Mutational analysis of a nanobody designed against a Rothia terrae DUF3168 protein

The target is a DUF3168 domain-containing protein from Rothia terrae, with the sequence: MNPTEFVQTVLSQAIDVPVHSQVPLQVPDTFLLHTMTANRPVANGPVTASMDTSFAISVISPSNAKAFAIAQKVTEIFEDIYEQGKEVGSSGLAYFSAEMLPLKQPNVSAVTEKLSHQYNAQYRLIIT

The starting nanobody, numbered sequentially along its chain, is: EVQLVESGGGLVQAGGSLRLSCVASGIPLGILKMAWYRQPPGNERDWVATIFLRSTDYADSVKGRFTVSRDNAKNTLYLQMNSLEPEDTATYYCWDRLNSIWGQGTLVTVSS

In silico complex, binder last:
């Protein structure tokens, strides 16, 4: 399973708002966007055995409460993936969030062109 | 290409225990929302339990008696059924919500 499919599969089953890997033609008011920011083979391992992948996750909503709740849920989901990986030894998760930046006040989002709150985080996954 | 195969059903006395297995092929179970359903004779399928990542949920009628789990290395979903009652008699199915795929089912008969 490729890394984008992995993230889409997990998040779309866990998050009850639209989950996209690219900005859709009809932009929902509340949604999650995930973008692969890096993807490389695991060093010192078999070629193509595992991929070290980084994702930027953006949660966008006109409601700060919804955006924050969804962002927290995403964090819980990746923590569960990390703990599941430790139990089976099949994924090394180096979880880290680069930054979770709520806009100080609602601003017109470049993505939605509406007043929105946006929470951003970055995750890193080893996918085997 | 995705296939689910249940096994472990059979005849058991009331108060007994049974463990059902669902082996998946074509997709890793560990990232799927999976469920157990049961179909009593002459009735519709009823939800029994759901598992997703480390989260589990159960129908009220089976809470405390049934446990859903999985083994990701074997790509297998389990249903441990304890304190079985005649009302638990049914064909049990595993279900992959994302792909809308059912197994063929395994029959459990609980005698009084």
């Amino acid at each position: 399973m490729n890394p984008t499919e992995f993230v889409q599969t997990v998040l779309s089953q866990a998050i009850d708002v639209p989950v996209h890997s690219q900005v859709p033609l009809q932009v929902p008011d509340t949604f999650l966007l995930h973008t692969m920011t890096a993807n490389r083979p695991v060093a010192n391992g078999p070629v193509t055995a595992s991929m070290d992948t980084s994702f930027a996750i953006s949660v966008i909503s006109p409601s700060n409460a919804k955006a924050f709740a969804i962002a927290q849920k995403v964090t819980e989901i990746f923590e569960d993936i990390y703990e599941q990986g430790k139990e089976v030894g099949s994924s090394g998760l180096a979880y880290f969030s680069a930054e979770m930046l709520p806009l100080k006040q609602p601003n017109v989002s470049a993505v939605t062109e509406k007043l929105s709150h946006q929470y951003n985080a970055q995750y890193r996954l080893i996918i085997t | 290409e995705v296939q689910l195969v249940e096994s472990g059903g059979g005849l058991v006395q009331a108060g007994g225990s049974l463990r059902l297995s669902c082996v998946a092929s074509g997709i890793p179970l560990g990232i799927l929302k999976m469920a157990w359903y049961r179909q009593p004779p002459g009735n519709e399928r009823d939800w029994v339990a759901t598992i997703f990542l480390r989260s589990t949920d159960y129908a009220d009628s089976v809470k405390g008696r049934f446990t859903v789990s999985r083994d990701n290395a074997k790509n297998t979903l389990y249903l441990q059924m304890n304190s079985l009652e005649p009302e638990d008699t049914a064909t049990y199915y595993c279900w992959d919500r994302l792909n809308s795929i059912w197994g063929q089912g395994t029959l459990v008969t609980v005698s009084s």

Every structure and binding effect described here is a computational prediction, not a measurement.

Round 1 introduces S55R in CDR2, and with it in place the binder is predicted to outbind the starting design. The serine has no stable contact, whereas the longer, positive arginine forms a salt bridge with target D80. That pairing plausibly outweighs its proximity to the like-charged target K73. Binder L53 also gains contact with target I77, and binder L98 with target Q13. This variant becomes the working design.

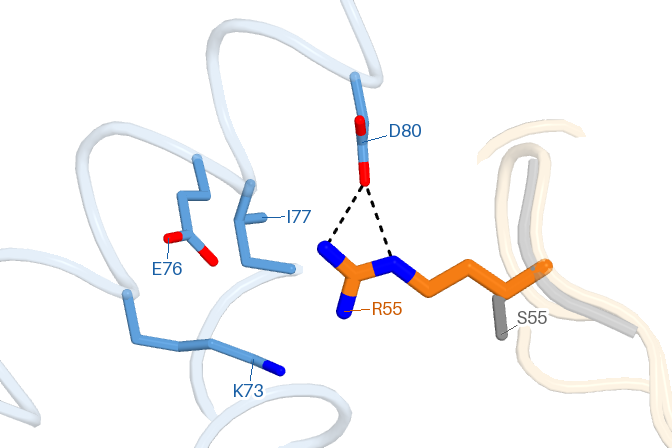
S55R near target K73, E76, I77 and D80, with the old side chain in gray, the new one in orange and target residues in blue. Each close-up shows one of several predicted models, with close polar atoms joined by dashes; the text goes by what most predictions agree on, which may be fewer bonds.

Round 2 combines G30A, L32S, L53F and R55Y, and versus the working design this variant is predicted to be a much weaker binder. It cannot be placed reliably on the target, so its new contacts are unknown. Tyrosine lacks the charge that pairs R55 with target D80, and phenylalanine may crowd the site L53 occupies against target I77, D80 and I81. No single cause is isolated, and the variant is dropped.

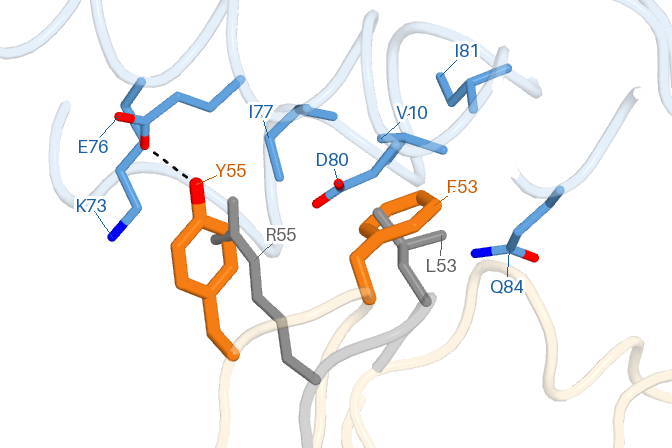
L53F and R55Y near target K73, I77, D80 and I81.

Round 3 applies P28T, K33R, L53F and L98F to the working design, which in the model strongly disfavors binding. No dependable complex emerges. Binder K33 and L98 both engage target Q13, so larger side chains there could disturb a shared site. L53F recurs from round 2, which makes it a suspect without establishing its role. None of these mutations is kept.

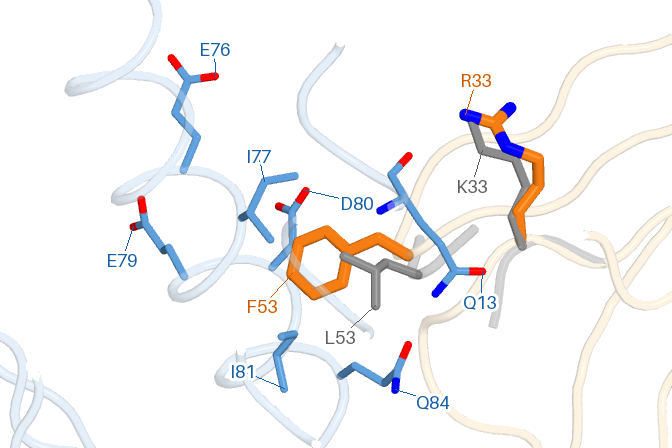
L53F and K33R, overlaid on the earlier design's pose, near target Q13, I77, D80 and I81.

Round 4 tests P28D in CDR1, which relative to the working design strengthens the predicted association. The proline only grazes target M1, while the aspartate hydrogen-bonds to S91 in a target loop, a likely source of the gain. Binder N72 also meets target S90, and R55 adds a salt bridge with target E76 while losing its proximity to K73. P28D joins the working design.

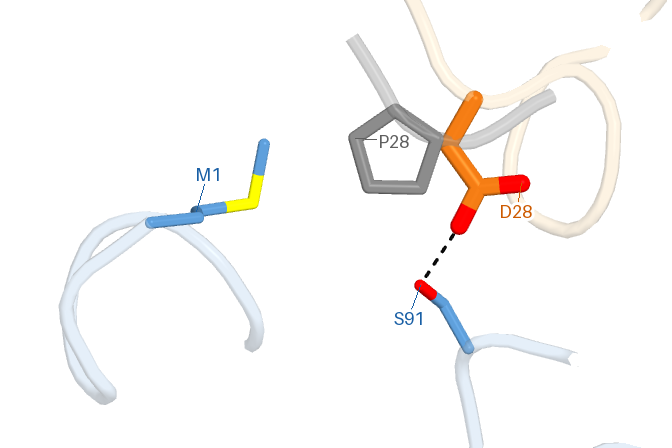
P28D near target M1 and S91.

Round 5 makes S100D in CDR3, and the modeled complex suggests essentially no change in binding. Neither residue has a lasting contact with the target. The bridge between binder R55 and target E76 disappears at no evident cost, which suggests that it contributes little. The working design retains S100.

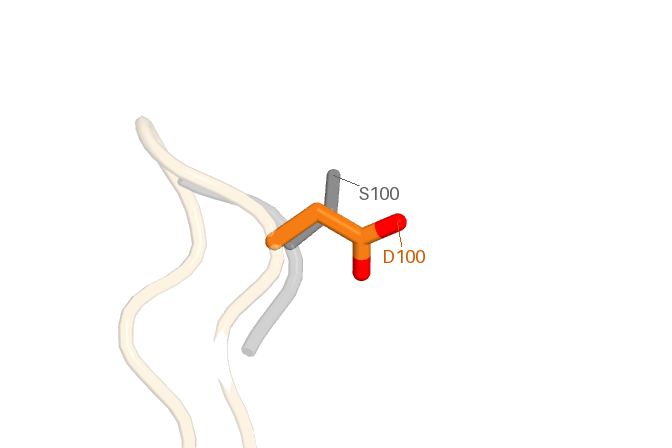
S100D, with no target residue close enough to be drawn.

Round 6 considers L53M in CDR2; should it be adopted, the target is expected to be held more weakly. Leucine rests against I77, D80 and I81 on a target helix. Methionine keeps I81 and reaches target V10, but gives up I77 and D80, and the R55 bridge to target E76 also lapses. The compact, branched leucine probably fits this patch better than a flexible chain does, and it stays.

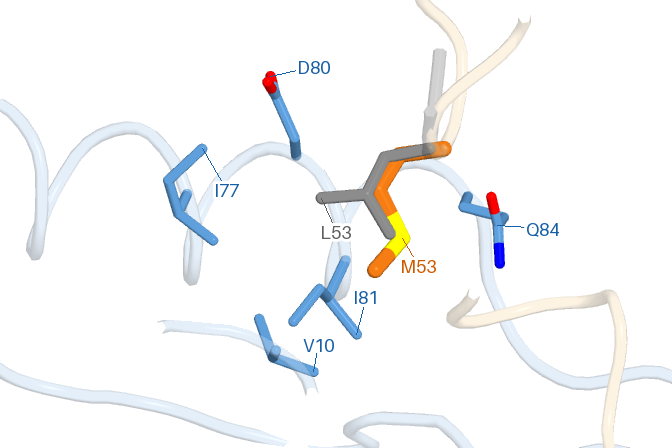
L53M near target V10, I77, D80 and I81.

Round 7 introduces R54H in CDR2, and with it the binder appears in the model to underperform the working design. Arginine lies against target E83, whereas the shorter histidine lies against D80. Binder L53 loses its own D80 contact and R55 its E76 bridge, although D28 gains a bond to the target S91 backbone. A long, positive side chain seems better suited to this acidic surface, and R54 is retained.

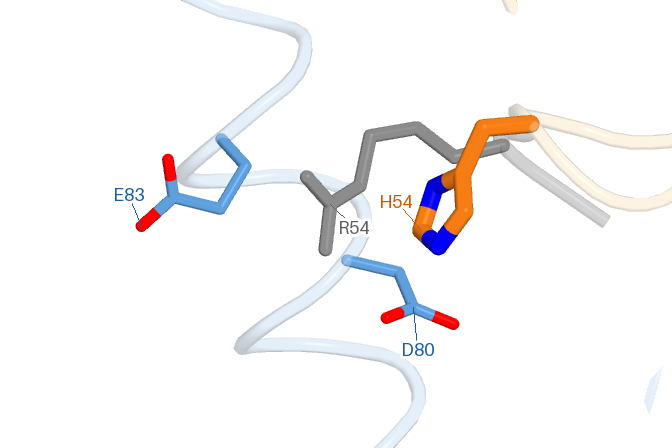
R54H near target D80 and E83.

Round 8 combines L32Y, F52P, R54S and L98E, giving what is probably a far weaker binder than the working design, by prediction. Its position on the target is unresolved. F52P removes an aromatic ring from target V10, Q13 and A14 and constrains the CDR2 backbone, while R54S removes the long side chain beside target E83. Either could matter, as could the other two mutations, and the set is discarded.

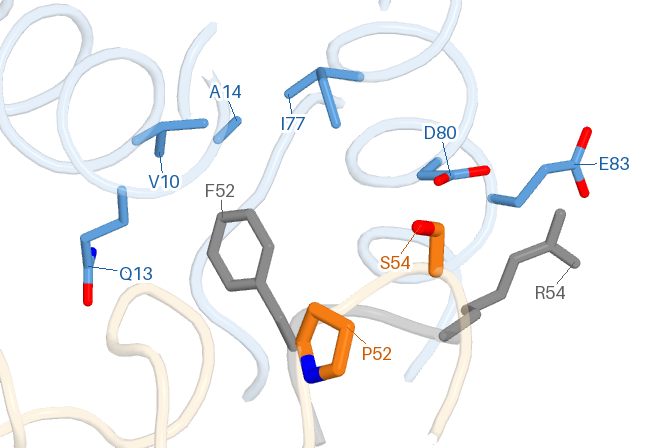
F52P and R54S, overlaid on the earlier design's pose, near target V10, Q13, A14 and E83.

Round 9 applies D28I, L29F, R54G and R55S, which together are computed to disfavor binding severely. No trustworthy arrangement is found. Isoleucine cannot make the D28 hydrogen bond to target S91, and CDR2 loses both arginines facing target E76, D80 and E83. These combined losses may explain the result, and the working design is unchanged.

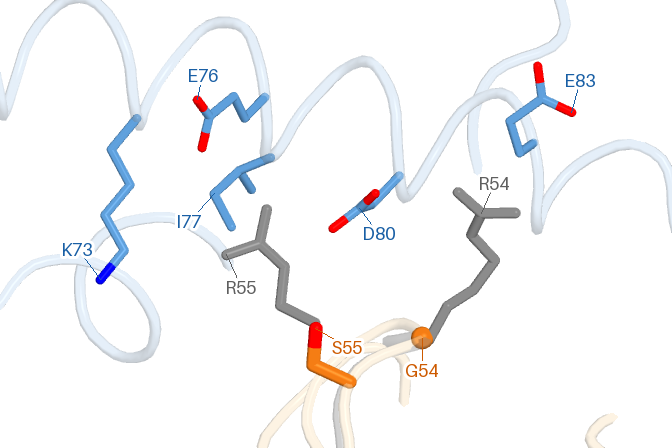
R55S and R54G, overlaid on the earlier design's pose, near target E76, D80 and E83.

Round 10 tests D28E, F52Y, R55Y and L98I, which greatly weaken the predicted association relative to the working design. Y52 adds a hydrogen bond to the target V10 backbone, and I98 reaches target T9. However, E28 only brushes target V88 and S91, and Y55 trades the salt bridges for contact with target K73 and a hydrogen bond to E76. Binder I31 loses target T9 and V10, and K33 loses its bond to the target Q13 backbone. The new contacts apparently fail to offset these losses, so the variant is set aside.

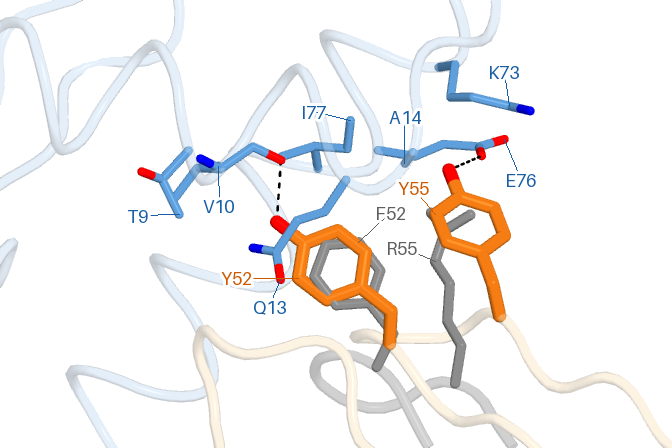
F52Y and R55Y near target V10, Q13, A14, K73 and E76.

Round 11 makes G30A, L32Y, R55S and T56L, and the modeled complex suggests that they tighten binding versus the working design. Y32 sits against target T9, which leucine only skims, and A30 preserves the backbone hydrogen bond to target Q84. L56 has no stable contact. S55 gives up the arginine's salt bridges, but R54 now pairs with target D80, which may explain why reverting to serine is tolerated.

Elsewhere, binder D28 adds a bond to the target S91 backbone and N72 a backbone hydrogen bond to target E87, although D71 approaches the like charge of E87. Binder I31 loses target T9, F52 loses V10, and N72 loses S90. No mutation can be credited alone, and all four enter the working design.

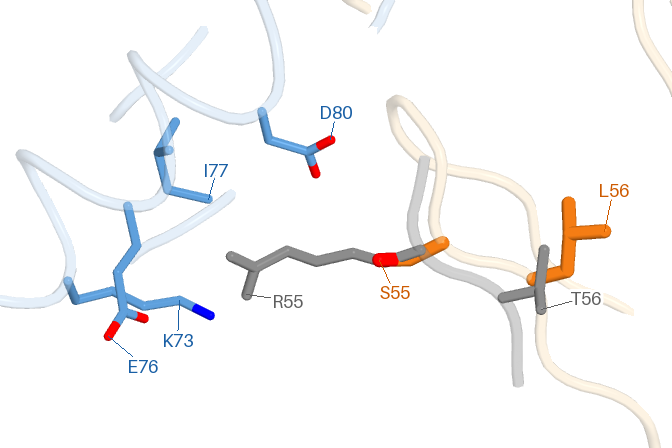
R55S and T56L near target K73, E76, I77 and D80.

Round 12 considers Y32W, F52Y, R54A and L98K; should they be adopted, the target is predicted to be held far more weakly. The model settles on no reliable binding geometry. R54A removes the arginine now paired with target D80, a plausible contributor, while the other mutations alter side chains facing target T9, Q13 and A14. They are not carried forward.

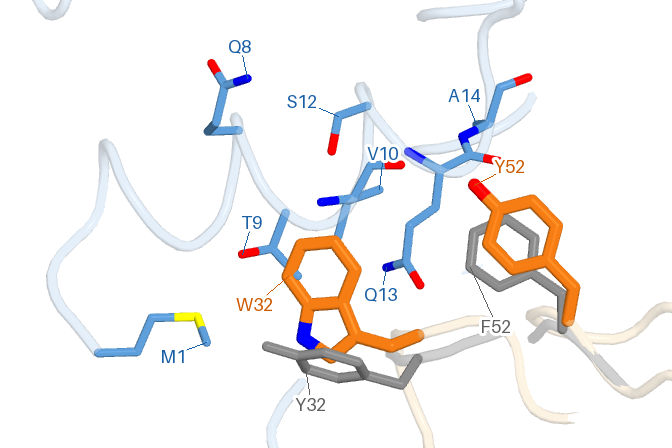
F52Y and Y32W, overlaid on the earlier design's pose, near target T9, V10, Q13 and A14.

Round 13 introduces I31V, Y32N, F52Y and S55I, and with these in place the modeled binder falls far short of the working design. Its placement is uncertain. Smaller residues at 31 and 32 would offer less surface to target M1, F6, T9 and V10. F52Y again accompanies a large loss, but has not been tested alone. The variant is dropped.

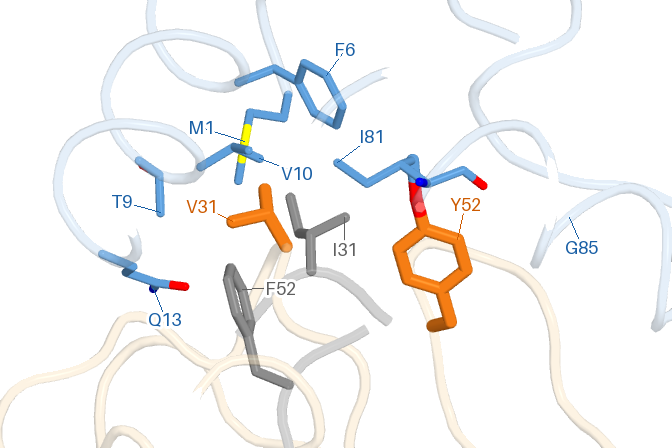
I31V and F52Y near target M1, F6, V10 and Q13.

Round 14 tests R97H in CDR3, and the variant is predicted to be about as good a binder as the working design. Neither side chain engages the target consistently. Binder N72 loses its bond to target E87 while the repulsion between binder D71 and E87 is relieved, changes that may cancel. R97 stays.

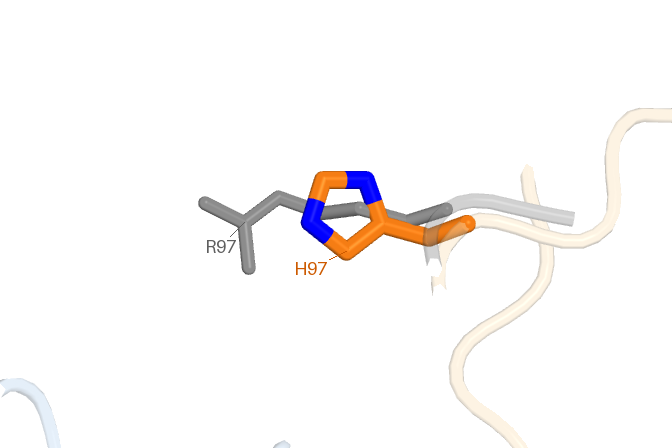
R97H, with no target residue near enough to be shown.

Round 15 applies L53N to the working design, which is predicted to disfavor binding strongly. No credible complex is obtained. Asparagine is close to leucine in size but polar, so it probably makes a poor partner for target I77 and I81. Together with L53M, this suggests that both nonpolar character and shape matter here. L53 is retained.

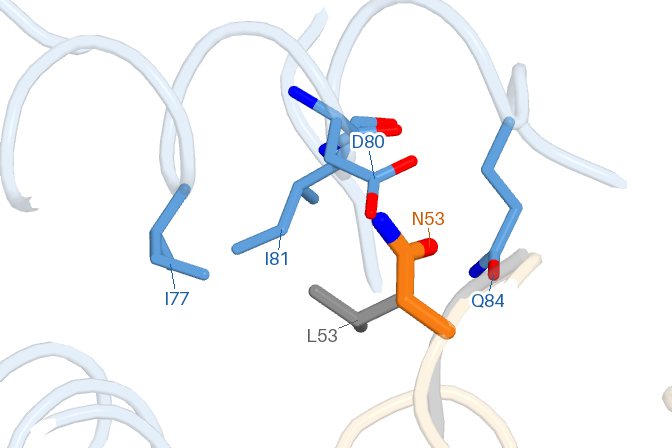
L53N, overlaid on the earlier design's pose, near target I77, D80, I81 and Q84.

Round 16 combines Y32N, K33L, F52L and L53M, which sharply weaken the computed association relative to the working design. The binder has no well-defined placement. L53M is already unfavorable alone in round 6, and the other mutations replace residues that meet target T9, Q13 and A14. Their separate effects are unknown, and none is kept.

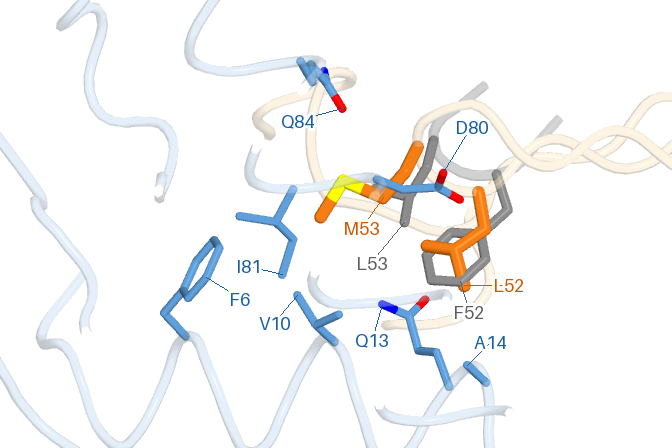
L53M and F52L near target V10, Q13, A14, D80 and I81.

Round 17 makes I31D in CDR1, and modeling suggests that it loosens binding drastically. The variant cannot be positioned with confidence. Isoleucine nestles against the nonpolar target residues M1, F6 and V10, where burying a carboxylate would probably be costly. Disturbing this site could also compromise the backbone hydrogen bond from binder position 31 to target Q13. I31 stays.

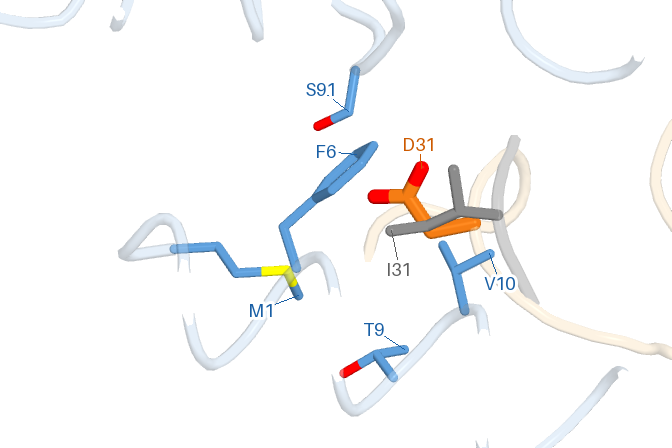
I31D, overlaid on the earlier design's pose, near target M1, F6, T9 and V10.

Round 18 considers D28P; should it be adopted, the target is expected to be held more weakly. Proline rests on target M1 but forfeits both hydrogen bonds to S91. Binder I31 regains target T9, and binder D71 and N72 lose their interactions with E87. The result mirrors round 4 and supports the inferred value of the S91 interaction, so D28 is retained.

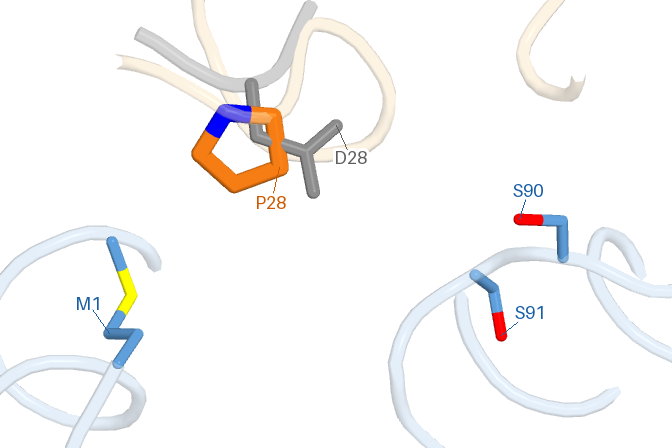
D28P near target M1, S90 and S91.

The best design is therefore that of round 11, which carries P28D, G30A, L32Y and T56L, with position 55 returned to serine. It is predicted to bind far better than the starting design, although confidence in its modeled interface is only moderate. Its sequence is: EVQLVESGGGLVQAGGSLRLSCVASGIDLAIYKMAWYRQPPGNERDWVATIFLRSLDYADSVKGRFTVSRDNAKNTLYLQMNSLEPEDTATYYCWDRLNSIWGQGTLVTVSS

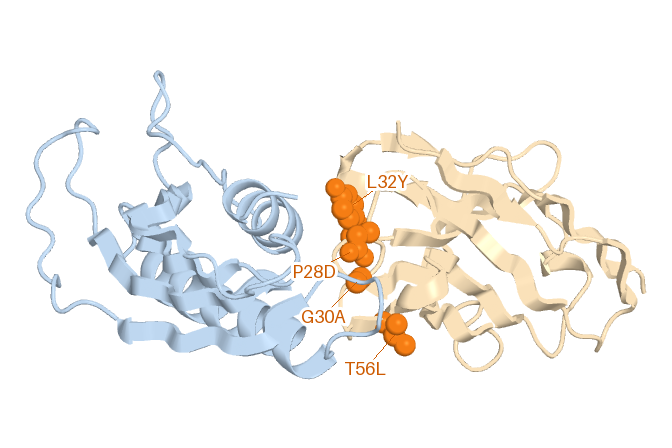
The whole final complex, with the target in pale blue, the binder in pale orange and the side chains that differ from the start as orange spheres.

Against this target, the predictions favor an interface carried mainly by CDR1 and CDR2. The clearest preferences are isoleucine at binder position 31 against target M1, F6 and V10, leucine at 53 against target I77 and I81, aspartate at 28 for target S91, and arginine at 54 beside target D80 and E83. Arginine at 55 helps early but appears dispensable once R54 pairs with D80. Binder Y32, K33, F52 and L98 cover target T9, Q13 and A14, while the A30 backbone and R70 hydrogen-bond to target Q84, though these residues are not tested individually.

The predictions argue against a charge at 31, a polar or unbranched side chain at 53, histidine at 54 and proline at 28, and most attempts to replace several contact residues at once fare badly. The mutations tested at 97 and 100, which lie off the interface, make little predicted difference.